The target is the transcriptional regulator CynR from Escherichia coli.

Target sequence: SRALQELGAGKRAIHDVADLTRGSLRIAVTPTFTSYFIGPLMADFYARYPSITLQLQEMSQEKIEDMLCRDELDVGIAFAPVHSPELEAIPLLTESLALVVAQHHPLAVHEQVALSRLHDEKLVLLSAEFATREQIDHYCEKAGLHPQVVIEANSISAVLELIRRTSLSTLLPAAIATQHDGLKAISLAPPLLERTAVLLQRKNSWQTAAAKAFLHMALDKCAVVGGNESR

Starting nanobody (VHH) sequence: DVQLVESGGGLVQAGGSLGLSCAASGTLYNIFIMGWYRQAPGKQREMVATSLLEDYTKYADSAKGRFTISRDNAKNTVYLQMNSLKPEDTAVYYCNYGVLSEGGRPEQYWGQGTQVTVSS

Structure prediction before any mutation:
């Protein structure tokens, strides 16, 4: 099995040429990035390098780290801190969670609300296996907040559908609301949490031209979005 | 307490060359970016060059083609080779390392600066 993994890695490296006319790229991301980040990035990558075979998987950070260490993925996108010592993390952006509601929600007229307003809201949250939910629970406990969770769902799509059709609220990255019609993100003051999105790869390992091109494109996109455009 | 220490500054005539280096006085882990900034008298500090990866570097327009950033990851050391120096390159040059703390928060470390003076 290890020998087959080494031969597979060598074969991919041989097929990966500097002009990017062929090759493959195996990417995995944690669920919130599927909803707002990875689609535009992969679309741009495909437009630039249409001959590269792309694979995208959504999974937990623990699984992403494990598969990267076993050379079953080329690139991961997840959160700091990184738990596996064999991996390096390259920051892409810092994000905070917002209160996300439908545009018809009573709070939708506000751009910002006090963090304590969470006590007045009935929430739809991701289930406990999600890193985002674990972080929400952790920081709510630290802040002495005990918001009412009335629905748990195991996908972001399910959460968003419930939010659109009810007067319930959720906690998700604000960028998700801007990518979906009919939703409003309301910032929290002070923020419940801030977290760093990172690109993950193996330390000191062979990197294909496709993996390097993807990394550079991700960095350029984040710099443009988070932007040092003559400010 | 870890501090960054620049070396290699000094006085040089226009058209000359100078090499800067920067190293930590102790051990830093999880460094994700290394860079050089400069501040001329009466001006704001500005980026000169950054190296997030050995092959992913950025330069200020004023430095492109004349300056080269490089790094030695084994020694956590960053270098700036400055060629074709001009009097307007006169400034205090600072190194900057971006570090992910154990809690995953990005933090920055700055050096004390080294003076580069380019005479006409």
């Amino acid at each position: 099995s290890r020998a087959l993994q080494e031969l597979g890695a060598g074969k991919r490296a041989i097929h990966d040429v500097a002009d990017l006319t062929r090759g493959s790229l195996r990417i995995a991301v944690t669920p919130t990035f599927t909803s707002y980040f990875i689609g535009p990035l992969m679309a741009d990558f495909y437009a630039r390098y249409p001959s590269i075979t792309l694979q995208l998987q959504e999974m937990s950070q623990e699984k992403i780290e494990d598969m990267l260490c076993r050379d079953e993925l080329d690139v991961g996108i997840a959160f700091a801190p990184v738990h596996s010592p064999e991996l390096e993390a390259i920051p892409l952006l810092t994000e905070s969670l917002a209160l996300v509601v439908a545009q018809h929600h009573p709070l939708a007229v506000h751009e910002q609300v006090a963090l304590s307003r969470l006590h007045d809201e009935k929430l739809v949250l991701l289930s406990a296996e999600f890193a985002t939910r674990e972080q929400i629970d952790h920081y709510c406990e630290k802040a002495g907040l005990h918001p009412q969770v009335v629905i748990e769902a195991n996908s972001i799509s399910a959460v968003l559908e419930l939010i659109r059709r009810t007067s319930l609220s959720t906690l998700l990255p604000a960028a998700i609301a801007t990518q979906h019609d009919g939703l409003k993100a309301i910032s929290l003051a002070p923020p419940l949490l801030e977290r760093t999105a990172v690109l993950l790869q193996r330390k000191n390992s062979w990197q294909t031209a496709a993996a390097k091109a993807f990394l550079h494109m991700a960095l350029d996109k984040c710099a443009v979005v988070g932007g040092n455009e003559s400010r | 307490d870890v501090q960054l220490v620049e070396s290699g500054g000094g006085l040089v005539q226009a058209g000359g060359s100078l090499g800067l280096s920067c190293a930590a006085s102790g051990t830093l882990y999880n460094i994700f970016i290394m860079g050089w900034y400069r501040q001329a008298p009466g001006k704001q500090r500005e980026m000169v060059a950054t190296s997030l990866l050995e092959d992913y570097t950025k330069y200020a327009d004023s430095a492109k083609g004349r300056f080269t950033i490089s790094r030695d990851n084994a020694k956590n050391t960053v270098y700036l080779q400055m060629n074709s120096l001009k009097p307007e390159d006169t400034a205090v040059y600072y190194c900057n390392y971006g570090v992910l703390s154990e809690g995953g928060r990005p933090e920055q470390y700055w050096g004390q600066g080294t003076q580069v003076t380019v005479s006409s």

Nothing here is measured in a lab: every structure is predicted, and every outcome is judged from the computed interface.

## Variant 1

Problem: What happens when the starting binder takes L53K in CDR2 and G104N in CDR3?

Solution: It ranks worse, so the starting design remains the current lead. There, Leu53 rests against target Ile90, and the Gly104 backbone hydrogen-bonds to target Thr196. Lysine puts a charge into a hydrophobic contact, and asparagine restricts a flexible backbone. Either could hurt, but the variant has no reliable pose to inspect.

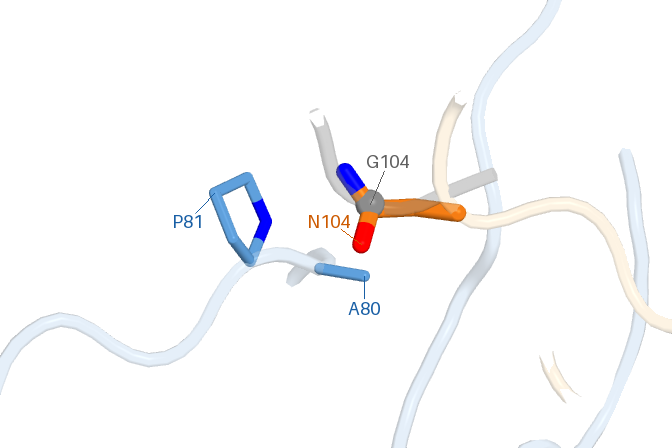
G104N near target Ala80 and Pro81, with the old side chain in gray, the new one in orange and target residues in blue. In every panel, a dashed line is a polar contact in that particular model; the text goes by what most predictions agree on, which may be fewer bonds.

## Variant 2

Problem: Does exchanging one isomer for another, L52I in CDR2, make a difference?

Solution: The variant scores below the current lead and is dropped. Leu52 lies against target Ile90 and Leu219. Isoleucine is similarly hydrophobic but branches nearer the backbone, which may fit poorly in this version of the loop. Its placement is too uncertain to confirm that.

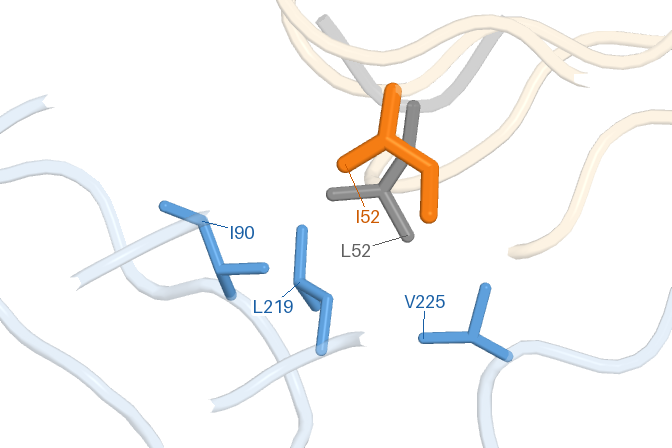
L52I beside target Ile90, Leu219 and Val225.

## Variant 3

Problem: How does L52Y in CDR2 fare together with L100I in CDR3?

Solution: The pair makes a poorer predicted binder and is not kept. In the current lead, Leu52 meets target Ile90 and Leu219, while Leu100 meets target Ala89 and Pro91. A bulky ring or a relocated branch could disturb this packing, though the prediction settles on no dependable arrangement.

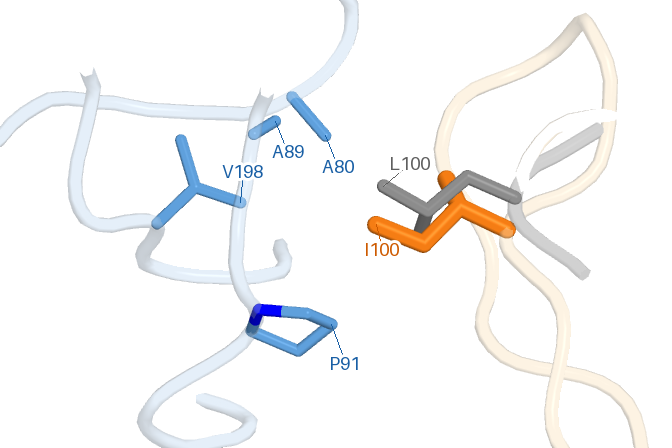
L100I among target Ala80, Ala89, Pro91 and Val198.

## Variant 4

Problem: What would you expect from G104R alone, in CDR3?

Solution: It comes out behind in the prediction, with no trustworthy pose, and the current lead stands. Gly104 bonds to target Thr196 through its backbone. Since the asparagine variant also loses, the loop may need glycine's small size or flexibility to present that backbone.

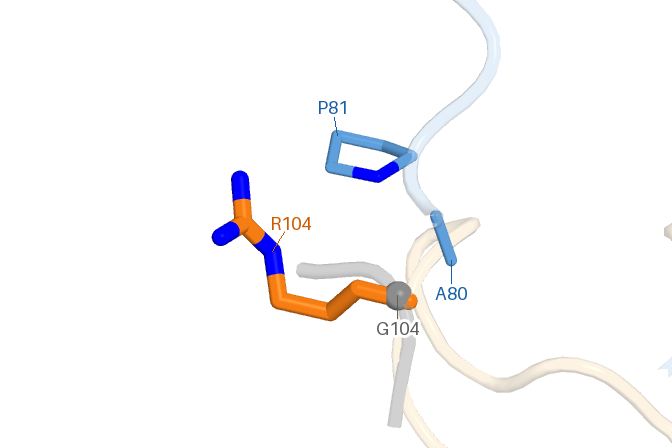
G104R near target Ala80 and Pro81.

## Variant 5

Problem: Suppose the binder takes I33R in CDR1 and E102R in CDR3. Which way does it go?

Solution: It ranks better and becomes the current lead. Ile33 has no consistent partner, whereas Arg33 forms a salt bridge with target Glu229. Position 102 only grazes target Pro81, before and after.

The binder also shifts. Its Asn30 gains a hydrogen bond to the backbone of target Ala89, its Asp55 gains one to target His216, and its Leu53 reaches target Leu219, while its Leu100 leaves target Ala89 and Pro91. The charge pairing plausibly helps, but neither substitution is tested alone.

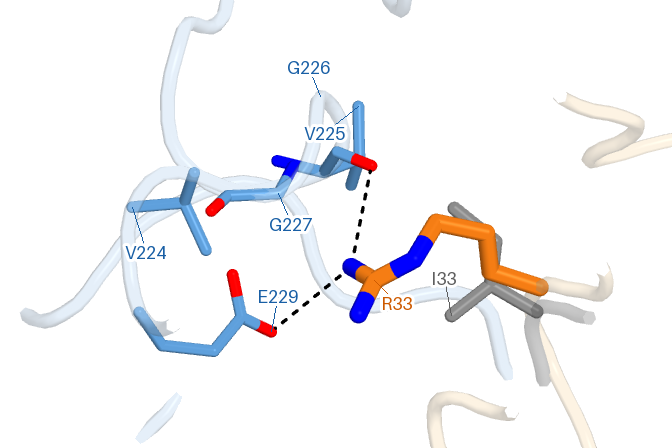
I33R alongside target Val224, Val225, Gly226, Gly227 and Glu229.

## Variant 6

Problem: What follows from R33L in CDR1 with L53Y in CDR2?

Solution: The variant scores far below the current lead and is discarded. Leu33 cannot keep the salt bridge to target Glu229 and finds no lasting contact. Leu53 nestles among target Ile90, Leu215 and Leu219; tyrosine retains only Leu215, while touching and hydrogen-bonding to target Gln207. That new bond apparently cannot repay the combined losses.

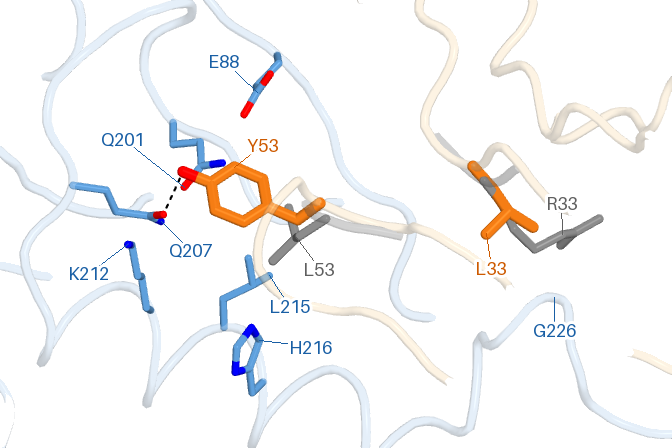
L53Y and R33L with target residues including Gln207, Leu215 and Gly226.

## Variant 7

Problem: Consider R33M in CDR1, D55T in CDR2 and Q108H in CDR3. Where does this variant rank?

Solution: It ranks worse, leaving the current lead in place. Met33 gives up the salt bridge to target Glu229, and His108 loses glutamine's faint contact with target Arg231. Like Asp55, Thr55 hydrogen-bonds to target His216, though now by a backbone bond.

Elsewhere, binder Leu100 regains target Ala89 and Pro91, and Leu53 trades target Leu219 for Glu88. Binder Asn30 loses its bond to target Ala89, and Tyr56 its packing against target Asp220. Removing Arg33 is a suspect shared with variant 6, but much else changes.

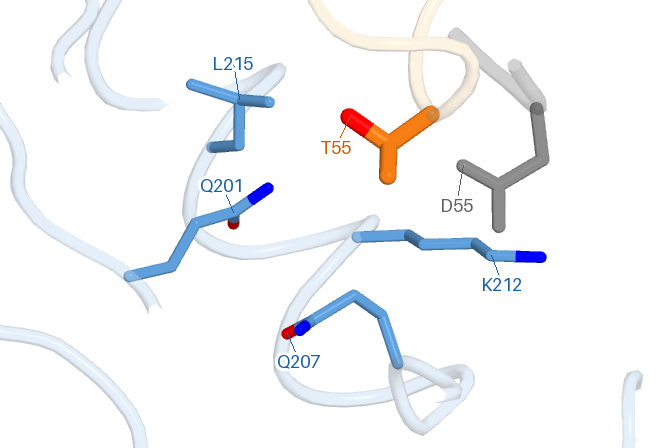
D55T near target Gln201, Gln207, Lys212 and Leu215, with the earlier binder superimposed on the variant.

## Variant 8

Problem: What if L52I returns, now with L53H beside it in CDR2 and Q108N in CDR3?

Solution: The combination comes out ahead in the prediction, and all three substitutions enter the current lead. Leu52 only brushes target Ile90 and Leu219, whereas Ile52 sits against target Leu219 and Val224. His53 loses leucine's contact with target Leu219 but keeps Ile90 and Leu215, adding hydrogen bonds to target Glu88 and Gln201. Its polar ring seems suited to the rim of this hydrophobic patch. Position 108 exchanges a glancing contact with target Arg231 for a hydrogen bond to the backbone of target Gly227.

L52I loses on its own in variant 2, so either its new surroundings suit it or its companions outweigh its cost.

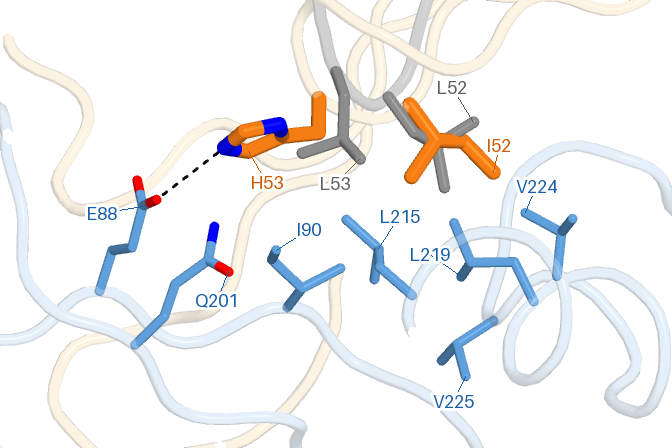
L53H and L52I with target Glu88, Ile90, Gln201, Leu215, Leu219, Val224 and Val225.

## Variant 9

Problem: How does the complex respond to R102F in CDR3?

Solution: The substitution is predicted to destabilize it greatly and is rejected. Arg102 hardly reaches target Pro81, but Phe102 lies against target Tyr36, Phe37, Pro40 and Lys221, with the binder docked differently. An exposed aromatic ring may favor a competing patch, so even a peripheral position can matter.

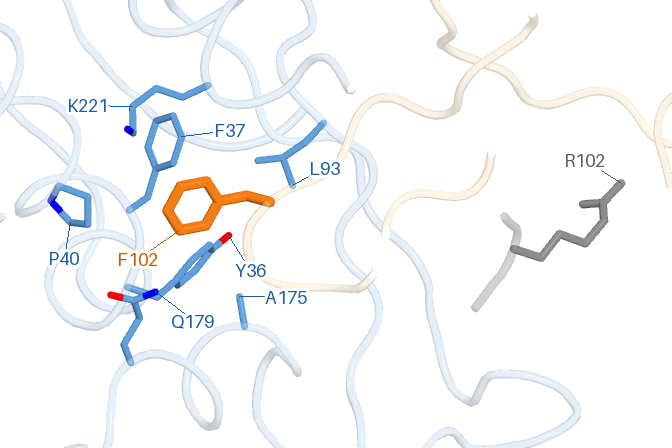
R102F near target Tyr36, Phe37, Pro40 and Lys221, with the earlier binder superimposed on the variant.

## Variant 10

Problem: What is the effect of Y56P in CDR2?

Solution: This is a far poorer predicted binder, and tyrosine stays. Tyr56 lies along a target helix, covering His216, Leu219 and Asp220 and hydrogen-bonding to Asp220. Proline, short and without a hydroxyl, reaches only target Leu215 and His216. As the binder shifts, its His53 packs against target Glu88 and its Leu100 moves from target Ala80 to Ala89. These adjustments seem unable to replace the tyrosine.

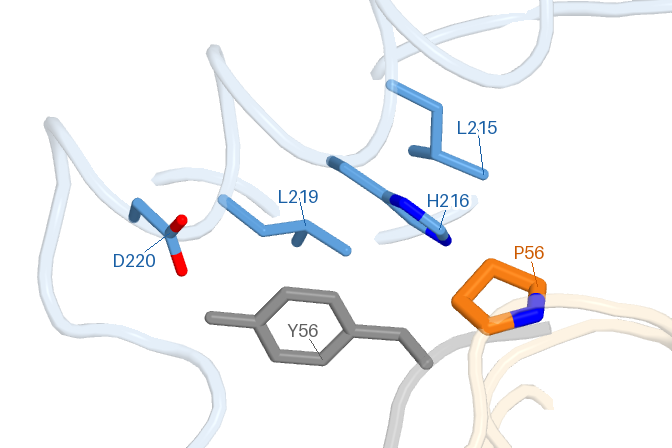
Y56P beside target Leu215, His216, Leu219 and Asp220.

## Variant 11

Problem: Where do F32R in CDR1 and Y56A in CDR2 take the design?

Solution: It ranks far worse, and neither is retained. Phe32 normally covers target Pro91, a nonpolar surface probably less suited to arginine. Alanine lacks the ring and hydroxyl that Tyr56 offers target His216, Leu219 and Asp220. With no credible pose and both changed together, the blame cannot be divided.

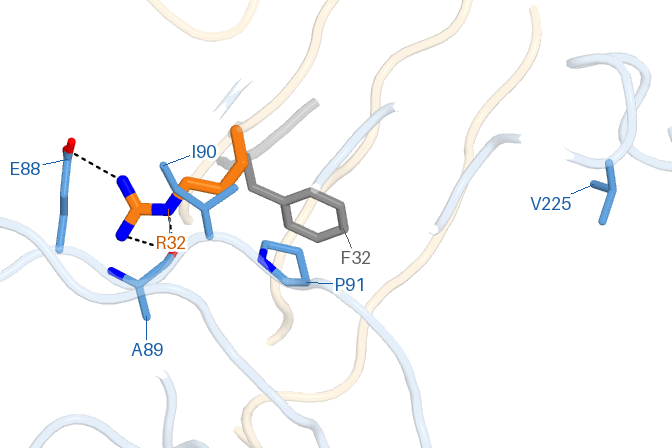
F32R near target Glu88, Ala89, Ile90, Pro91 and Val225.

## Variant 12

Problem: What does P106I in CDR3 do?

Solution: It is predicted to stabilize the complex and joins the current lead. Pro106 touches target Thr196 and Val225; isoleucine keeps Thr196 and exchanges Val225 for Pro91. Binder His53 also gains packing against target Glu88. The branched side chain may fill out the hydrophobic cluster that binder Phe32 and Leu100 form around target Pro91.

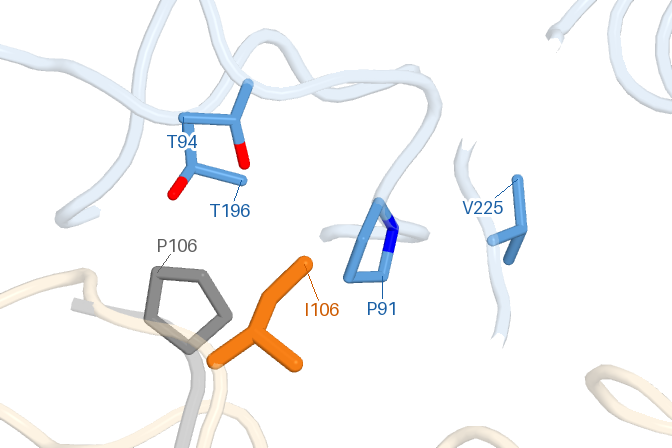
P106I among target Pro91, Thr94, Thr196 and Val225.

## Variant 13

Problem: How do the neighboring CDR2 substitutions I52Y and H53E fare?

Solution: They come out far behind in the prediction and are set aside. Tyr52 keeps isoleucine's contact with target Leu219 but loses Val225. Glu53 holds none of histidine's partners, including target Glu88 and Gln201. The binder shifts, breaking the bond between its Asp55 and target His216 and bringing its Glu54 onto target Ile90 and Leu215, close to Glu88. Lost hydrogen bonds and repulsion between acids probably both contribute.

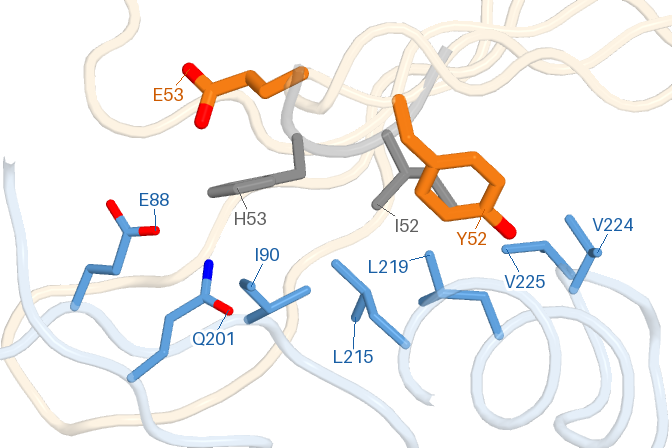
H53E and I52Y with target residues including Glu88, Ile90, Gln201, Leu215 and Leu219.

## Variant 14

Problem: What do you predict for F32L in CDR1 with Y56F in CDR2?

Solution: The variant scores far below the current lead, which is unchanged. Leucine offers target Pro91 no aromatic face, and phenylalanine lacks the hydroxyl with which Tyr56 can bond to target Asp220. Either loss could matter, but the binder cannot be placed reliably enough to tell.

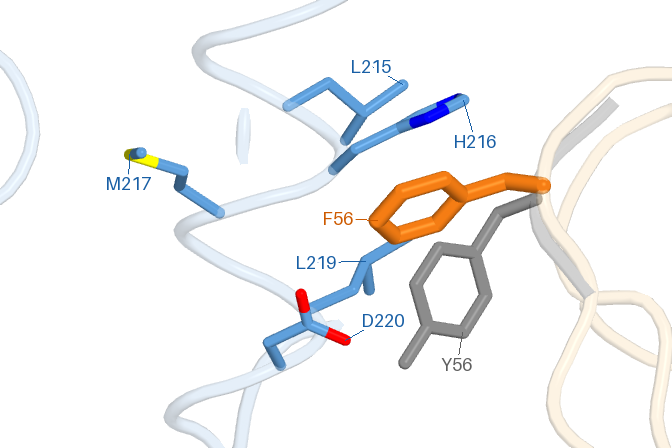
Y56F near target His216, Leu219 and Asp220, with the variant superimposed on the earlier design.

## Variant 15

Problem: Take F32I in CDR1, H53I in CDR2 and L100F in CDR3. What results?

Solution: A much poorer predicted binder results, with no convincing pose, and it is dropped. Ile53 cannot reproduce histidine's hydrogen bonds to target Glu88 and Gln201. The other substitutions reshape Phe32, which meets target Pro91, and Leu100, which meets target Ala80 and Pro91. Hydrophobic character alone appears insufficient.

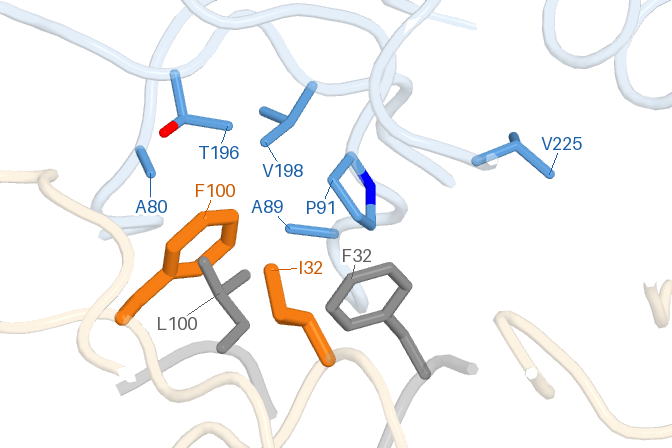
L100F and F32I with target residues including Ala80, Ala89, Pro91 and Val198.

## Variant 16

Problem: What happens when CDR3 takes L100T, I106Y and N108I together?

Solution: The variant ranks far worse, and the current lead holds. Threonine shortens the side chain spanning target Ala80 and Pro91, while tyrosine enlarges the one touching target Pro91 and Thr196. Asn108 only skims target Glu229. Disturbed packing around Pro91 is a reasonable guess, but the pose is too uncertain to check.

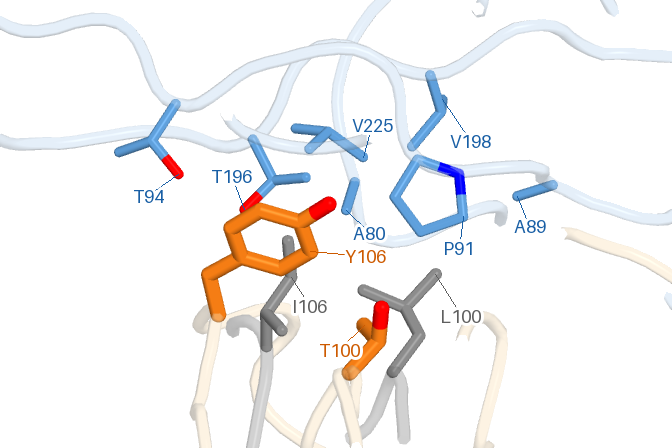
I106Y and L100T with target residues including Ala80, Pro91, Thr94 and Thr196.

## The design and its lessons

The overall best is variant 12, carrying I33R, L52I, L53H, E102R, P106I and Q108N. It ranks far better than the start, and its interface is predicted with confidence.

Final sequence: DVQLVESGGGLVQAGGSLGLSCAASGTLYNIFRMGWYRQAPGKQREMVATSIHEDYTKYADSAKGRFTISRDNAKNTVYLQMNSLKPEDTAVYYCNYGVLSRGGRIENYWGQGTQVTVSS

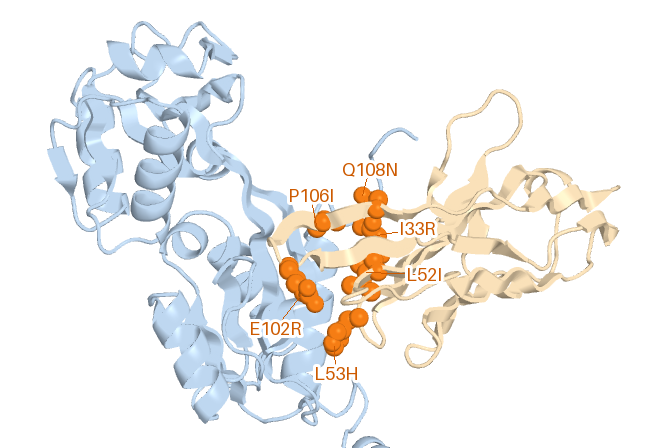
The whole final complex, with the target in pale blue, the binder in pale orange and side chains that differ from the start as orange spheres.

The predictions favor a closely fitted hydrophobic cluster around target Pro91, supplied by aromatic Phe32 and aliphatic Leu100 and Ile106. Binder Gly104 adds a backbone hydrogen bond to target Thr196.

In CDR2, they favor packing combined with polar bonds. Ile52 meets target Leu219 and Val225, although its value may depend on context. His53 covers target Ile90 and Leu215 while bonding to Glu88 and Gln201. Asp55 bonds to target His216, and Tyr56 lies along the same helix and bonds to Asp220. In CDR1, the long, polar Arg33 is also favored, though its final partner is the backbone of target Val225 rather than Glu229.

The predictions argue against replacing binder Gly104 or Tyr56, placing phenylalanine at binder position 102, and bringing acidic side chains near target Glu88. Even among similar hydrophobic residues, they call for attention to shape.